Client: What chemical problem does this site pose for a nanobody? The target is the MobA-like NTP transferase domain-containing protein from Methanothermobacter.

Target sequence: MGNMISAVVAAAGRGSRMMRDMAELGLEPVHKLLLPLNGVTVIEATVKAVLSAGVDECIVVTGHRAGEVEEALSGMDVRVVRNDPVDVPLSASLLRGVRAAGGDIILCAAGDQPAVSPATLRRIAEHADGSTVSILARGESGWLDNARGIGMPLAAGADLLRDYLPLGDGNINPLLWMMLEDGVRLYGVEASRPIELVNINHYSDYLRIRDHFLRTNADGN

Starting nanobody: EVQLVESGGGLVQPGGSLTLSCAASGFTSSPRMMAWYRQAPGKKRELVAGVFGSGEIYYMDSVKGRFTISRDNAKNSVYLQMNSLRAEDTAVYYCAARQKVSSRRFRTYWGQGTLVTVSS

Consultant: The binder must cover a hydrophobic patch while satisfying the acids around it. The target's helical Leu167, Pro174, Trp177 and Met178 lie alongside Asp169, Glu181 and Asp182. All structures here are predicted, and the outcomes are computed from them rather than measured. Numbering is sequential along each chain, with no antibody scheme, so any residue beyond 120 is the target's.

Client: Call the best design at each stage the parent. What happens with tryptophan in place of Arg98 and histidine in place of Phe106, both in CDR3?

Consultant: This mutant ranks worse. In the parent, Arg98 lies against target Met178 and forms a salt bridge with Asp182, which Phe106 also touches. Losing the charge pair may matter, but the mutant cannot be placed reliably.

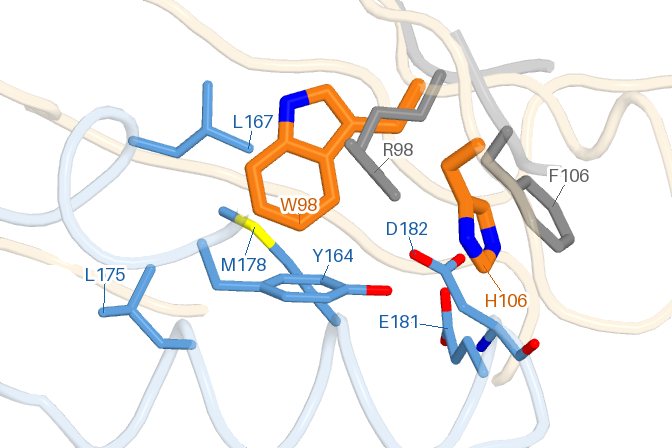
Trp98 and His106 laid onto the parent's pose near target Leu167, Met178 and Asp182, with old side chains gray, new ones orange and target residues blue. The close-ups each come from a single predicted structure, whose polar contacts are dashed; a bond that most other predictions lack is treated as absent in the text.

Client: And histidine in place of Gly53, in CDR2?

Consultant: The calculation disfavors it. The glycine backbone hydrogen-bonds to target Glu181. A side chain may disturb that approach, though the mutant's pose is uncertain.

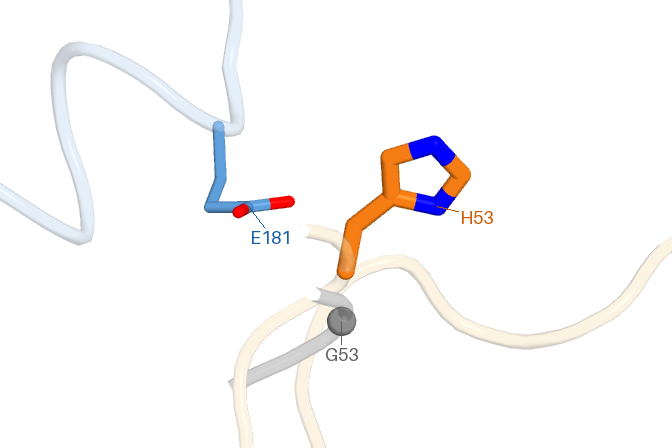
Histidine in place of Gly53, with target Glu181.

Client: What about tyrosine in place of Glu56, in CDR2, with valine in place of Phe106?

Consultant: That ranks better, and both mutations carry forward. Tyr56 keeps the glutamate's contact with target Trp177 and adds a hydrogen bond to Asn173, while Val106 still meets Asp182. Binder Tyr37 and Trp110 also settle against Leu167. An aromatic ring plausibly suits Trp177, but either mutation could be responsible.

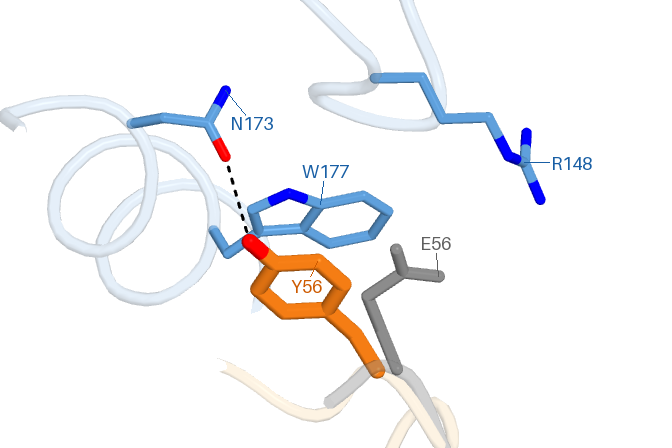
Tyrosine in place of Glu56, with target Arg148, Asn173 and Trp177.

Client: Tyrosine in place of both Arg98 and Val106?

Consultant: The pair ranks worse. Both rings reach target Leu167 and Met178, and Tyr106 hydrogen-bonds to Asp182. However, the Arg98 salt bridge disappears, the pose shifts, and binder Tyr37 and Gly53 lose their hydrogen bonds. The new contacts, including a salt bridge from binder Arg32 to Asp182, apparently do not compensate.

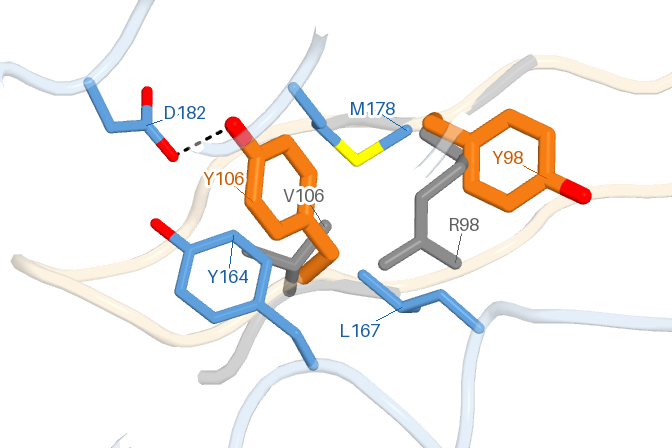
Tyr98 and Tyr106 near target Leu167, Met178 and Asp182, with the parent laid onto the new pose.

Client: How about tyrosine in place of Met33, in CDR1, and leucine in place of Tyr56?

Consultant: They are strongly disfavored. The parent's Met33 rests on target Met178, and Tyr56 engages Asn173 and Trp177. Leucine cannot supply that hydrogen bond, and tyrosine may fit poorly at 33, but no dependable pose settles the cause.

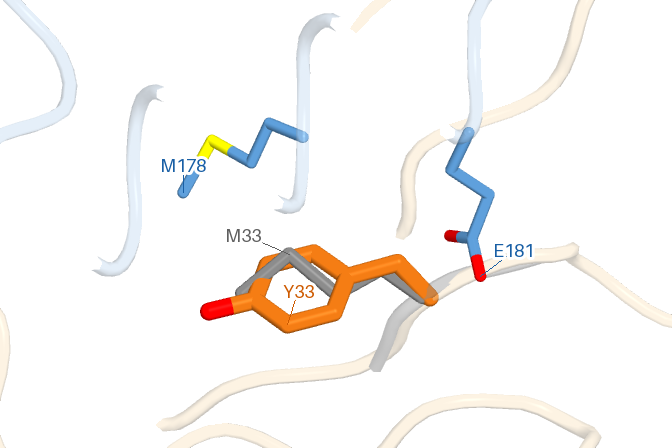
Tyr33 laid onto the parent's pose, with target Met178 and Glu181.

Client: Histidine in place of Arg32, in CDR1, and tryptophan in place of Phe52, in CDR2?

Consultant: This mutant ranks far worse. Arg32 hydrogen-bonds to the backbone of target Glu181, while Phe52 fits against Trp177, Met178 and Glu181. Histidine may be too short or tryptophan too bulky; the mutant's placement is unresolved.

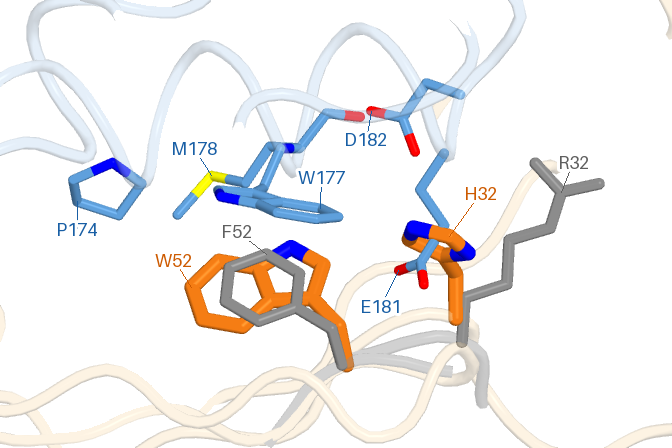
His32 and Trp52 laid onto the parent's pose, with target Trp177, Met178 and Glu181.

Client: What of lysine in place of Arg32 alone?

Consultant: It ranks far worse. The charge remains, but lysine loses the hydrogen bond and only grazes target Glu181. In this parent, arginine's reach and branched hydrogen-bonding group seem to matter.

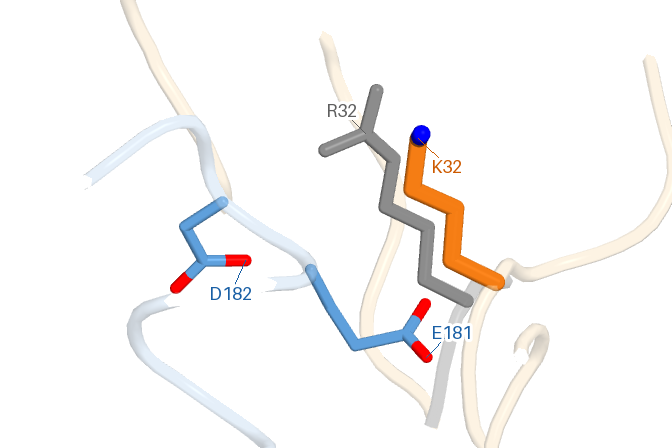
Lysine in place of Arg32, with target Glu181 and Asp182.

Client: Glutamate in place of Tyr56, with leucine in place of Thr108 in CDR3?

Consultant: The ranking is about level, so the parent stays. Glu56 still touches target Trp177 and trades the Asn173 hydrogen bond for a salt bridge with Arg148. Either residue at 108 only brushes Leu167. Elsewhere, binder Arg32 gains a salt bridge while Tyr37, Ser54 and Trp110 lose contacts, so the changes may cancel.

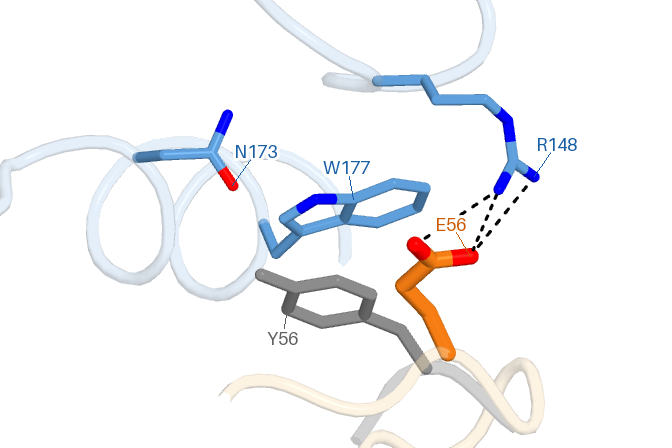
Glutamate in place of Tyr56, with target Arg148, Asn173 and Trp177.

Client: And arginine in place of Lys100, in CDR3?

Consultant: The calculation favors it, and it becomes the parent. Lysine has no consistent partner, whereas arginine hydrogen-bonds to the backbone of target Asp182. Its longer side chain probably brings a donor within reach.

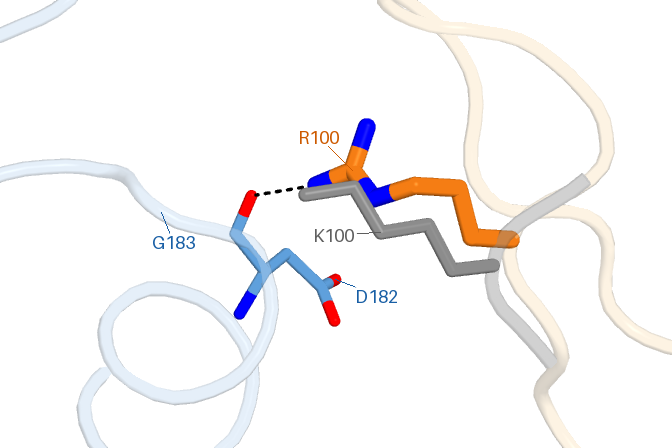
Arginine in place of Lys100, with target Asp182 and Gly183.

Client: Phenylalanine in place of Tyr58, in CDR2?

Consultant: That is heavily disfavored. The ring still lies on target Pro174, but the hydrogen bond to Asp169 is gone. Since only a hydroxyl is removed, that bond looks important.

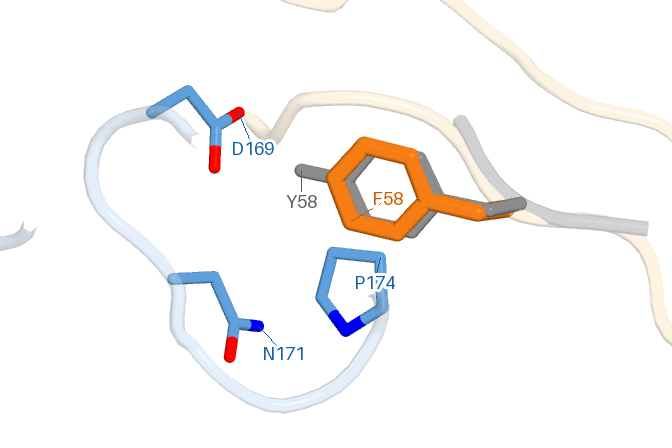
Phenylalanine in place of Tyr58, with target Asp169, Asn171 and Pro174.

Client: Glycine in place of both Arg32 and Thr108?

Consultant: The mutant ranks far worse. Position 32 loses its hydrogen bond to target Glu181, and 108 loses the contact with Leu167 that it makes in the current parent. Glycine may also loosen both loops.

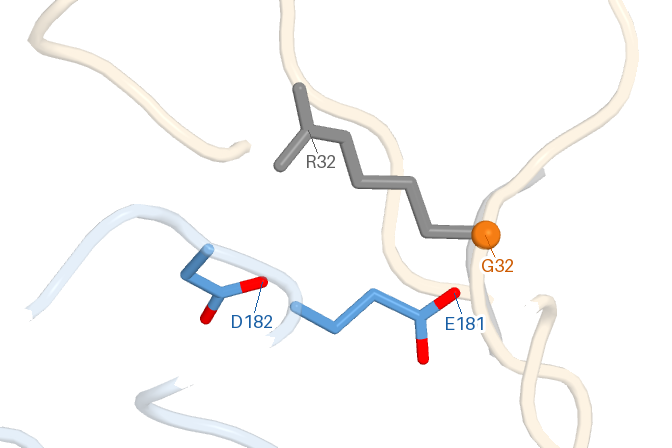
Glycine in place of Arg32, with target Glu181 and Asp182.

Client: Lysine in place of Arg32, with phenylalanine in place of Met33?

Consultant: Together they rank better, and both are kept. Lys32 lies against target Glu181 without arginine's hydrogen bond, and Phe33 takes over the contact with Met178. Binder Lys44 gains contact with target Val88, and binder Arg98 with Leu167. Given lysine's earlier result, the ring may compensate by fitting Met178 well. However, Phe33 never appears alone, and this parent also differs by carrying Arg100.

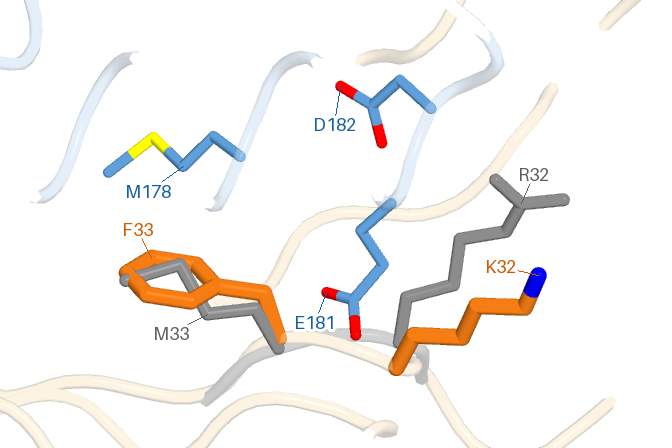
Lys32 and Phe33, with target Met178, Glu181 and Asp182.

Client: What about leucine in place of Gly53?

Consultant: The calculation strongly disfavors it. Leucine finds no lasting contact, and binder positions 53 and 54 both lose their backbone hydrogen bonds to target Glu181, although Lys32 gains a bond there. As with histidine, the loop seems to accommodate bulk poorly.

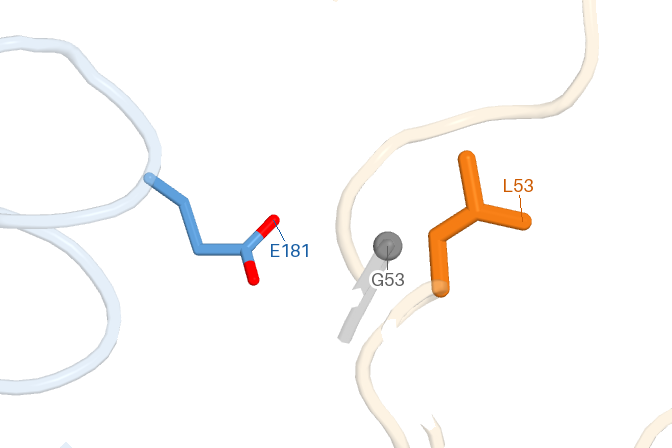
Leucine in place of Gly53, with target Glu181.

Client: And arginine in place of Phe52?

Consultant: It ranks far worse. Phe52 spans target Pro174, Trp177, Met178 and Glu181, a largely nonpolar surface that probably suits a flexible cation poorly. The mutant has no trustworthy pose to confirm this.

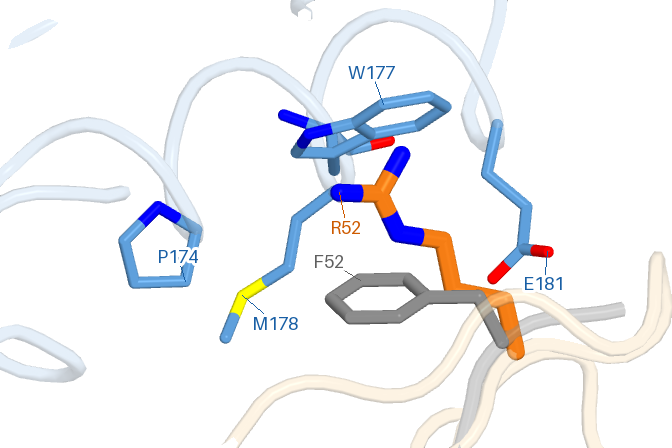
Arg52 laid onto the parent's pose, with target Pro174, Trp177, Met178 and Glu181.

Client: Which design ranks best overall?

Consultant: The one carrying Lys32, Phe33, Tyr56, Arg100 and Val106. It ranks far better than the start, and its interface is predicted with confidence.

Final sequence: EVQLVESGGGLVQPGGSLTLSCAASGFTSSPKFMAWYRQAPGKKRELVAGVFGSGYIYYMDSVKGRFTISRDNAKNSVYLQMNSLRAEDTAVYYCAARQRVSSRRVRTYWGQGTLVTVSS

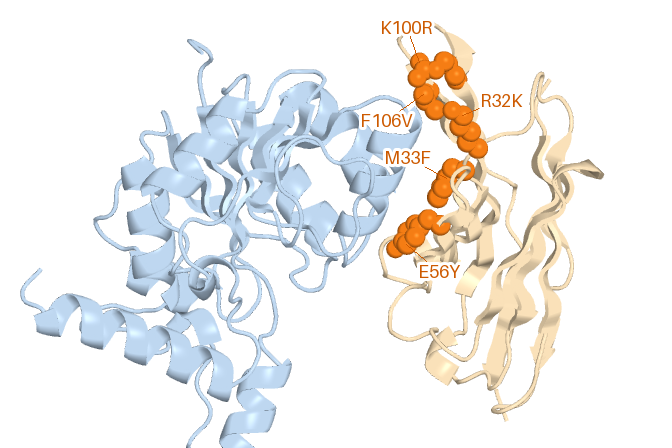
The final complex, with the target pale blue, the binder pale orange and side chains that differ from the start as orange spheres.

Client: So what does this target want from a binder?

Consultant: The predictions favor aromatic cover for the hydrophobic patch: binder Phe52 at its center, Phe33 on target Met178, and Tyr58 on Pro174 with its hydroxyl bonded to Asp169. Position 56, beside Trp177, seems more tolerant, taking tyrosine or, alongside Leu108, glutamate.

At the acidic edge, they favor Gly53, with the CDR2 backbone bonded to target Glu181, and arginines at 98 and 100 for the side chain and backbone of Asp182. Framework Tyr37 and CDR3 Thr108 meet target Leu167.

They argue against bulk at 53, arginine at 52, removing the hydroxyl at 58, and lysine at 32 without Phe33. Aromatics at 98 and tyrosine at 33 also look unpromising, though those are seen only in double mutants.